The target is a DUF4878 domain-containing protein from Janibacter; the stretch shown may be only one domain of it.

Target sequence: MKKIATIIAASALTIGLAGCGGGNDAEKTVETFGQALKDKDFKTVCDTIDPELVKTIEAGSPDGQSCADAMKASEDELTGEIGEDDEINIVKSEIAEDEKTATVTVKNKDDKEQDIKLKKVEDSWKITF

Starting binder, a minibinder of 63 residues: SPSSKNSIIMKIFIKFLKRFRRAGGGFSEKAEAILDKIFDHERNNGDDEEIEKLMKELIKLLN

Here is the predicted structure of the unmutated complex.
């Protein structure tokens, strides 16, 4: 306690509170989804979307591929949608009164907005339509 | 009137469905008819609400 270590701990705590870009778990799911798309972390992409969509992707896959493997195999088709240089900037979010659905509004670097719909599955927010 | 554009997840999902059908995905005749309607709307008029409705019907049929 005599030195520099105390300052470091306080600074790290403050940075952690401000660094997430949002205050709720629906926004966190959107941030995770967007970062995973940029990183081509398809396992995480599949973990952030509605399990009914995951099940449909896996059921339709020709060789019984997992969701992550199907996305990997479709990487070239997905390139235009993923936007490797695009950032996801959260503008706002709305959580429904029943706390079961949410909408997160995001914008890209050109200030074009889109709405991302989510629903709560178990106790986790998942991206859906 | 809630006209919203197809989200990025909807666009991704449509690309998967196109790939799966090309690969001989074994869709039923009923599922193939729904897919035809979805792709026609995407290509020709972009009615996002109708595409969403048809997609939910497809998911219900496949699951």
């Amino acid at each position: 306690m005599k030195k520099i270590a105390t300052i470091i701990a306080a600074s790290a705590l403050t940075i952690g509170l401000a660094g997430c870009g949002g205050g709720n778990d629906a926004e966190k799911t959107v941030e995770t989804f967007g970062q995973a798309l940029k990183d081509k972390d398809f396992k995480t992409v599949c973990d952030t979307i509605d399990p009914e969509l995951v099940k449909t992707i896996e059921a339709g896959s020709p060789d019984g591929q997992s969701c992550a493997d199907a996305m990997k195999a479709s990487e070239d088709e997905l390139t235009g949608e993923i936007g490797e240089d695009d950032e996801i900037n959260i503008v706002k979010s709305e959580i429904a009164e029943d706390e079961k659905t949410a909408t997160v509004t995001v914008k890209n670097k050109d200030d074009k907005e889109q709405d991302i719909k989510l629903k709560k599955v178990e106790d986790s927010w998942k991206i859906t339509f | 009137s809630p006209s919203s554009k197809n989200s990025i997840i909807m666009k991704i999902f449509i690309k998967f469905l196109k790939r799966f059908r090309r690969a001989g995905g074994g869709f039923s005749e009923k599922a193939e008819a729904i897919l035809d309607k979805i792709f026609d709307h995407e290509r020709n008029n972009g009615d996002d609400e109708e595409i969403e409705k048809l997609m939910k019907e497809l998911i219900k049929l496949l699951n």

All structures and binding effects described here are computed, not measured, so whether any of these designs really binds is unknown.

What happens when the binder takes on Ser7Asp/Phe20Tyr, one mutation in the loop before the first helix and one far along that helix?

Result: This variant is expected to make no real difference, so the template, meaning the best design so far, remains the starting binder. Residue 7 only grazes the target before and after, near Gln114 at the edge of the site. Phe20 lies against target Ile57, Gly60, Ser61 and Pro62. Tyr20 keeps all four neighbors and adds a hydrogen bond to the backbone of Ile57. Tyrosine is still a large aromatic ring, which probably explains why so little changes, though the two mutations are not separated.

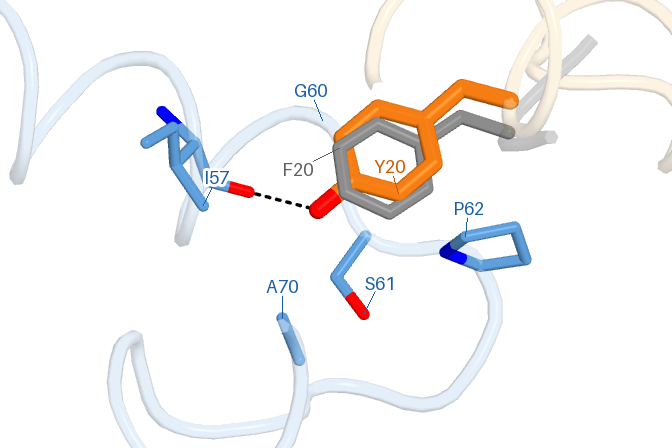
Close-up of Phe20Tyr with target residues Ile57, Gly60, Ser61, Pro62 and Ala70; the old side chain is gray, the new one orange and the target's residues blue. Only one of the repeated predictions is pictured each time, with dashes for its possible hydrogen bonds; the text follows the consensus of the predictions, so the two can differ.

How does the template respond to Phe13Asn, in the middle of the first helix?

Result: Phe13Asn is expected to hurt badly, and the template stands. Phe13 nestles among target Leu53, Thr56 and Ile57, while Asn13 reaches only Leu53. Elsewhere, the salt bridge between the binder's Glu52 and target Lys117 disappears. The likely reason is that a small polar side chain replaces a large nonpolar one on a largely greasy patch.

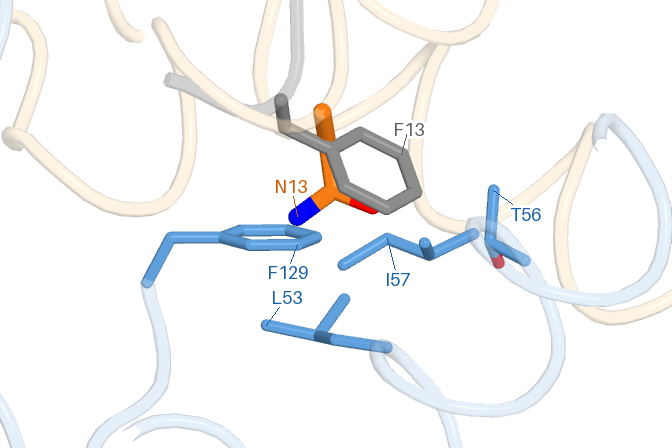
Close-up of Phe13Asn with target residues Leu53, Thr56, Ile57 and Phe129.

What do Met10Phe/Arg19Leu, both on the first helix, do to the template?

Result: The pair is expected to hurt, so neither mutation is kept. Met10 rests on target Phe129, but Phe10 hardly meets it. Arg19 sits over target Ala73 and Ser74 with a hydrogen bond to Ser74; Leu19 gives these up and lies against Glu77 instead. Leucine can neither hydrogen-bond through its side chain nor pair with an acid, which may contribute, but the cost cannot be assigned to one position.

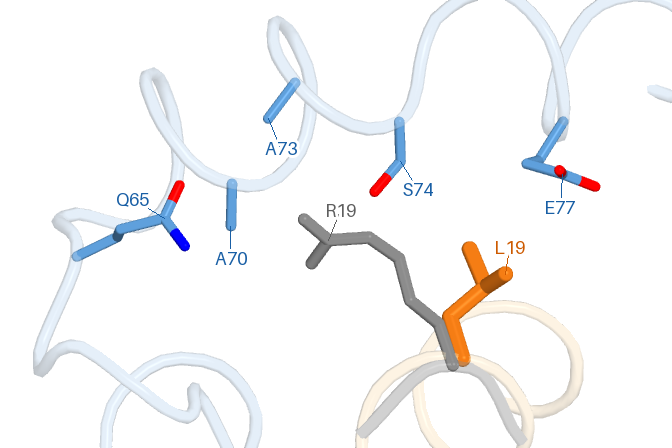
Close-up of Arg19Leu with target residues Gln65, Ala70, Ala73, Ser74 and Glu77.

And if Arg19Trp/Ile59Tyr are made together, one on the first helix and one on the third?

Result: This variant is expected to hurt badly, leaving the template unchanged. Trp19 still covers target Ala73 and Ser74, adds Glu77, and hydrogen-bonds to the backbone of Ala73. Ile59, by contrast, starts out among target Leu53, Thr56 and Phe129, and Tyr59 touches only the target's Glu52. The binder's Ile12 and Lys56 also lose their contacts with Leu78 and Phe129. A larger, more polar ring may suit the site of Ile59 poorly, but the two effects remain entangled.

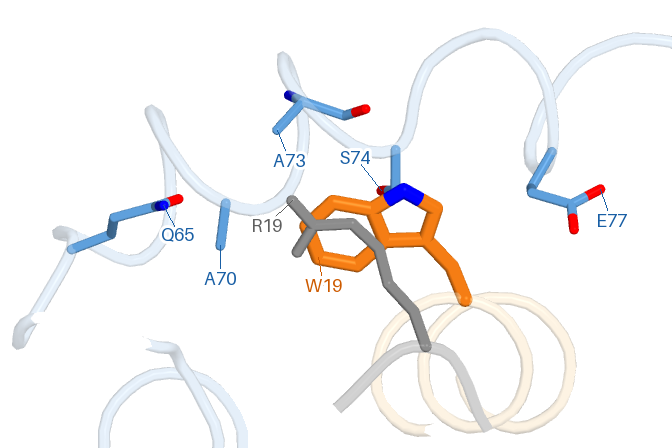
Close-up of Arg19Trp with target residues Gln65, Ala70, Ala73, Ser74 and Glu77.

Does Lys60Arg, on the third helix, matter to the template?

Result: Lys60Arg is expected to be neutral, and the template keeps its lysine. Neither side chain has a steady contact with the target. The swap also preserves the positive charge, so there is little at the interface for it to alter.

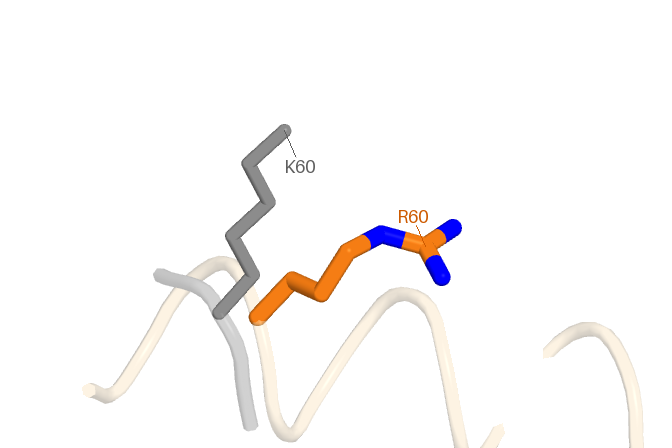
Close-up of Lys60Arg, where no target residue is close enough to be drawn.

What about Ser4Gln, in the loop near the start of the binder?

Result: Ser4Gln is expected to leave binding about where it was, and it is not carried forward. Ser4 has no steady contact with the target, and the longer Gln4 manages only a glancing touch on Glu113. A position this loosely engaged probably has little influence, whichever of these two polar residues occupies it.

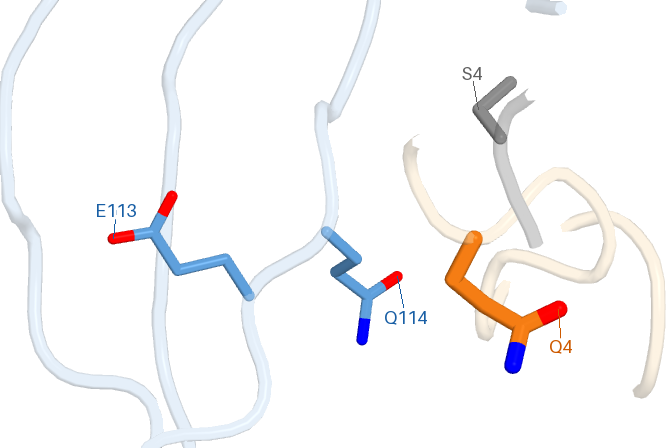
Close-up of Ser4Gln with target residues Glu113 and Gln114, the old binder laid onto the new pose.

What follows from Leu62Lys, near the end of the third helix?

Result: Leu62Lys is expected to hurt, so the template retains leucine. Leu62 only brushes target Thr56, whereas Lys62 settles against target Lys55. Nearby, Asn63 loses its own contact with Lys55, although Phe16 and Leu58 gain neighbors. Placing one positive charge beside another is a plausible reason for the loss.

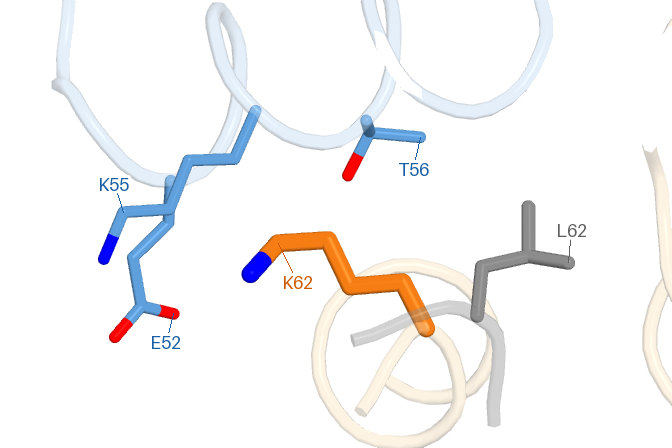
Close-up of Leu62Lys with target residues Glu52, Lys55 and Thr56.

Can Lys15Arg, on the first helix, shift the balance?

Result: Lys15Arg is expected to have no clear effect, and the template stays as it is. Lys15 lies against target Glu77 and Glu81 and forms a salt bridge with Glu81. Arg15 reproduces every one of these contacts. Both side chains are long and positive, which suits this acidic patch and probably accounts for the tie.

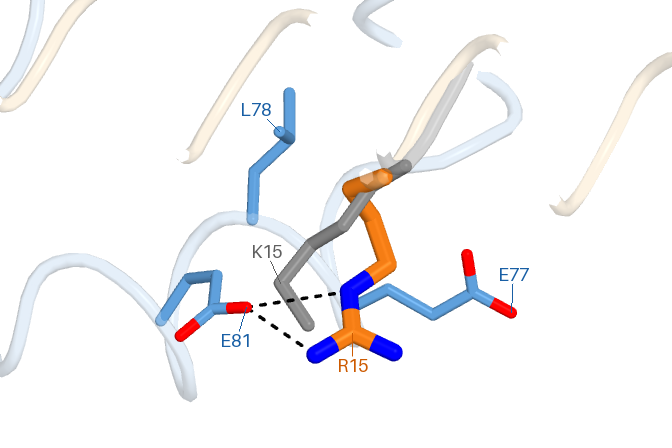
Close-up of Lys15Arg with target residues Glu77, Leu78 and Glu81.

How does Asn63Gln, at the binder's last residue, compare with the template?

Result: Asn63Gln is expected to perform about equally, and asparagine stays. Asn63 hydrogen-bonds to target Thr56 and to the backbone of the target's Glu52, and it also rests on Lys55. Gln63 merely grazes Glu52. Losing those bonds without a clear penalty suggests that they contribute little to the prediction, despite looking favorable.

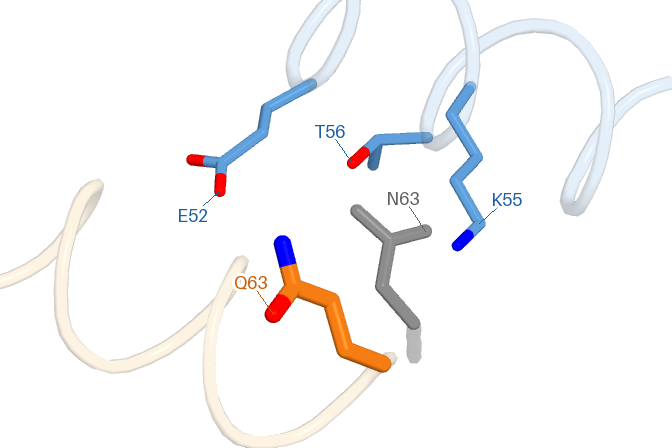
Close-up of Asn63Gln with target residues Glu52, Lys55 and Thr56.

What changes with Met10Glu/Lys11Arg, side by side on the first helix?

Result: The pair is expected to help, and this variant becomes the new template with both mutations in place. Glu10 keeps Met10's contact with target Phe129. Arg11 keeps Lys11's place against target Glu81 and adds a salt bridge to it. That opposite-charge pairing is a reasonable explanation, but no variant tests either mutation alone, so the gain belongs to the pair.

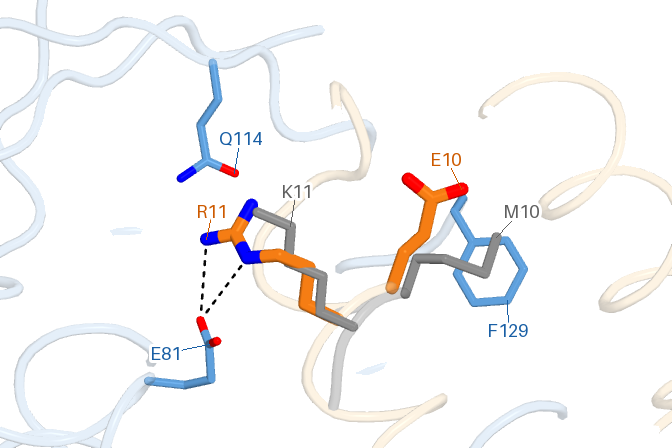
Close-up of Met10Glu and Lys11Arg with target residues Glu81, Gln114 and Phe129.

With that template, what do Ile9Trp/Lys15Tyr do on the first helix?

Result: Together they are expected to change little, so neither is adopted. Ile9 touches target Ile49 and Ile127; Trp9 also reaches Phe33, Leu53 and Phe129. Tyr15 holds on to Leu78 and Glu81, adds Ser74 and Glu77, and hydrogen-bonds to Ser74. In exchange, Arg11 loses its salt bridge with Glu81, and Ile59 lets go of Phe129. Gains and losses may offset each other, though the contacts cannot prove it.

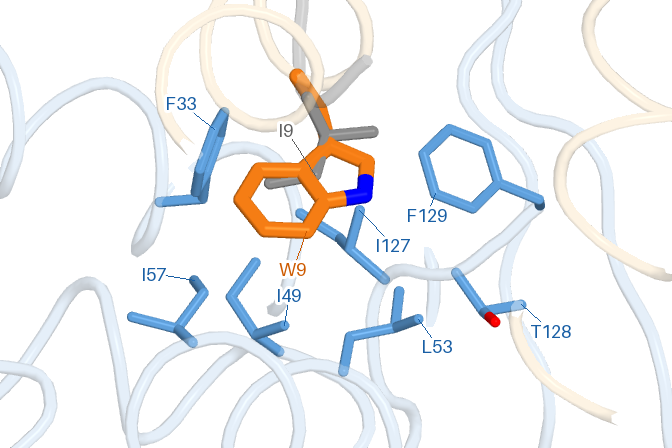
Close-up of Ile9Trp with target residues Phe33, Ile49, Leu53, Ile57, Ile127, Thr128 and Phe129.

What if position 9 receives the milder Ile9Leu instead?

Result: Ile9Leu is expected to hurt, and isoleucine remains in the template. Leu9 keeps target Ile49 and Ile127 and gains Leu53, Thr128 and Phe129, so a count of neighbors would point the other way. The two side chains are equally nonpolar and differ only in branching. The contacts do not explain this result.

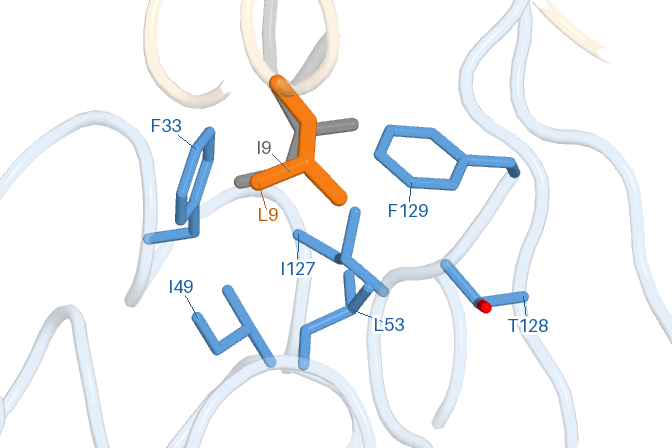
Close-up of Ile9Leu with target residues Phe33, Ile49, Leu53, Ile127, Thr128 and Phe129.

How does the template take Ile8Lys/Leu62Gly, at opposite ends of the binder?

Result: This variant is expected to hurt, and both original residues stay. Ile8 sits against target Phe33, Leu37 and Gln114, with its backbone hydrogen-bonded to Gln114. Lys8 keeps only Leu37 and bonds to the backbone of Glu81. Gly62, like Leu62, makes only light contact. Putting a charge beside Phe33 and Leu37 is a likely handicap, but the share due to Gly62 is unknown.

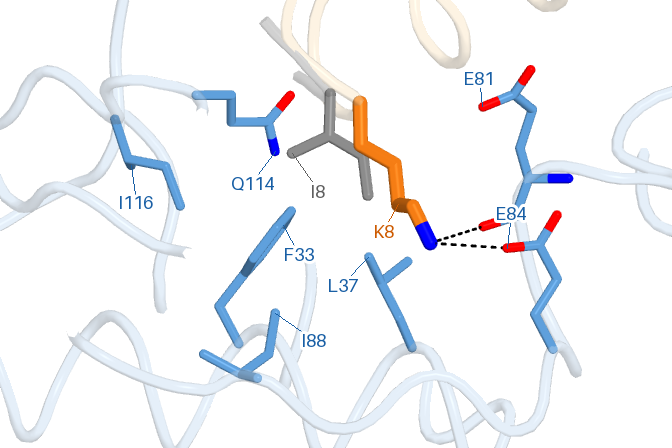
Close-up of Ile8Lys with target residues Phe33, Leu37, Glu81, Glu84, Ile88, Gln114 and Ile116.

Where does Asn63Tyr, at the last residue, leave the template?

Result: Asn63Tyr is expected to hurt badly and is dropped. In the current template Asn63 only skims the target's Glu52, Lys55 and Thr56. Tyr63 rests on Lys55 and hydrogen-bonds to the backbone of Lys55 and Thr56. The added contacts do not account for the drop; the bulk of an aromatic ring at this edge is one possible cause.

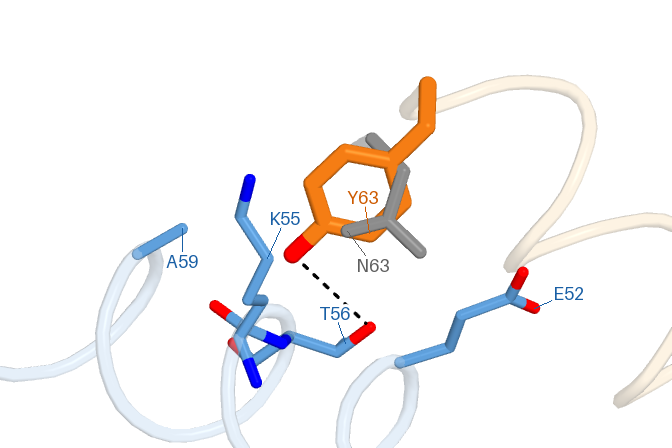
Close-up of Asn63Tyr with target residues Glu52, Lys55, Thr56 and Ala59.

Is there an effect from Ser7Val, in the loop before the first helix?

Result: Yes, Ser7Val is expected to hurt, and serine stays. Both side chains just graze target Gln114 and Asp115, but with Val7 the neighboring Ile8 loses its contact with Gln114. A nonpolar side chain beside two polar residues is a modest mismatch, which may be part of the reason.

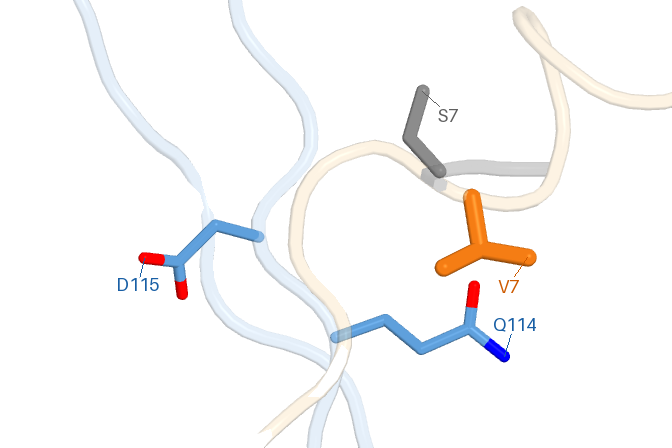
Close-up of Ser7Val with target residues Gln114 and Asp115.

What does Phe16Val, on the first helix, do to the template?

Result: Phe16Val is expected to help, and it joins the template. Yet Phe16 lies against target Ile57, Ala70, Met71 and Ser74, while the smaller Val16 touches only Leu78. Arg19 also loses its hydrogen bond to Ser74, and the binder's Glu52 loses its salt bridge with Lys117. The contacts do not explain the gain; they show only that a large ring is not required here.

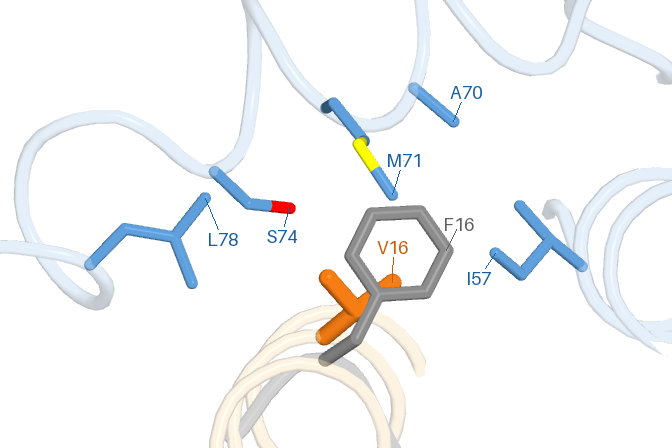
Close-up of Phe16Val with target residues Ile57, Ala70, Met71, Ser74 and Leu78.

Now on the third helix, how does Ile59Val fare?

Result: Ile59Val is expected to help, and the template now carries valine here. Val59 keeps Ile59's contacts with target Leu53, Thr56 and Phe129 and adds the target's Glu52. The binder's own Glu52 regains its salt bridge with target Lys117. A slightly smaller nonpolar side chain seems to fit this spot well.

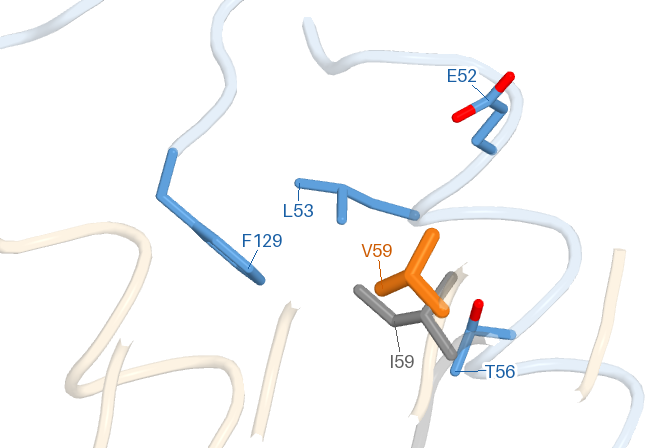
Close-up of Ile59Val with target residues Glu52, Leu53, Thr56 and Phe129.

What becomes of the template under Phe13Trp, in the middle of the first helix?

Result: Phe13Trp is expected to hurt badly, so phenylalanine stays. Phe13 meets target Leu53, Thr56, Ile57 and Phe129. Trp13 keeps most of this, adds Ile49, and hydrogen-bonds to Thr56 and to the backbone of Leu53. Nevertheless, Ile8 loses Leu37 and Asn63 loses its bond to Thr56. Tryptophan is probably too large for the space that phenylalanine fills.

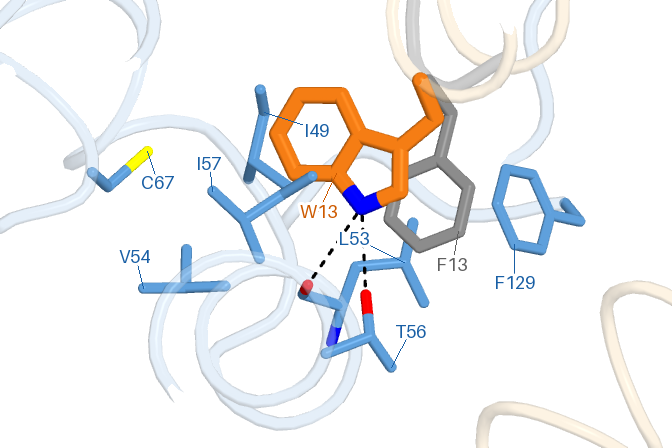
Close-up of Phe13Trp with target residues Ile49, Leu53, Val54, Thr56, Ile57, Cys67 and Phe129.

And what does Leu62Val bring, near the end of the third helix?

Result: Leu62Val is expected to help, and it enters the template. Leu62 touches target Thr56; Val62 touches both Thr56 and Lys55. The binder's Phe27 also gains Thr56 and Ala59, while Asn63 gives up Lys55. A compact, uncharged side chain appears to suit this spot beside Lys55.

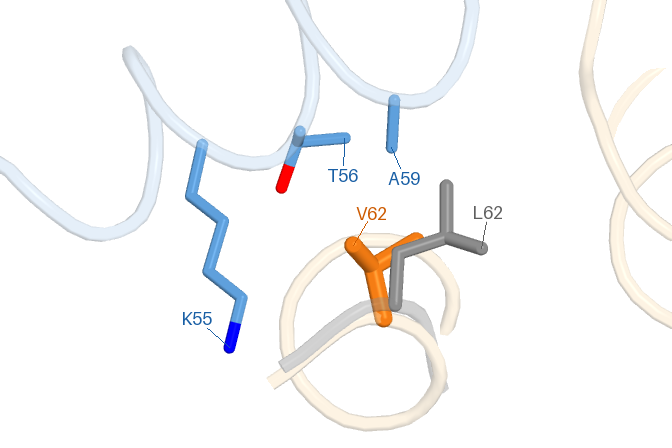
Close-up of Leu62Val with target residues Lys55, Thr56 and Ala59.

The best design overall is this last template, which carries Met10Glu, Lys11Arg, Phe16Val, Ile59Val and Leu62Val and is predicted to be far better than the starting binder.

Final binder: SPSSKNSIIERIFIKVLKRFRRAGGGFSEKAEAILDKIFDHERNNGDDEEIEKLMKELVKLVN

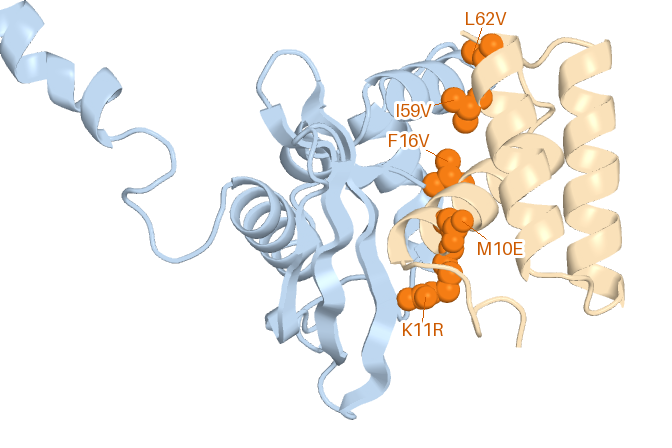
The whole final complex, with the target pale blue, the binder pale orange and the side chains that differ from the start shown as orange spheres.

For this target, the predictions favor a first helix with a nonpolar face and a positively charged edge. Position 13 is the most demanding: it wants phenylalanine against Leu53, Thr56, Ile57 and Phe129, and both a small polar residue and a larger ring are costly. Position 9 favors isoleucine over leucine, and position 8 probably wants a nonpolar side chain near Phe33 and Leu37. Valine is preferred to phenylalanine at 16.

Beside the target's Glu77 and Glu81, positive side chains look suitable at 11 and 15, and arginine is the safer choice at 19, although some of this evidence comes from paired mutations. On the third helix, valine is favored at 59 and 62, near Leu53, Lys55, Thr56 and Phe129. Things to avoid are lysine at 62, tyrosine at 63, valine at 7 and, with less certainty, tyrosine at 59. Extra contacts or hydrogen bonds alone are a poor guide: several variants gain them and are still expected to bind less well.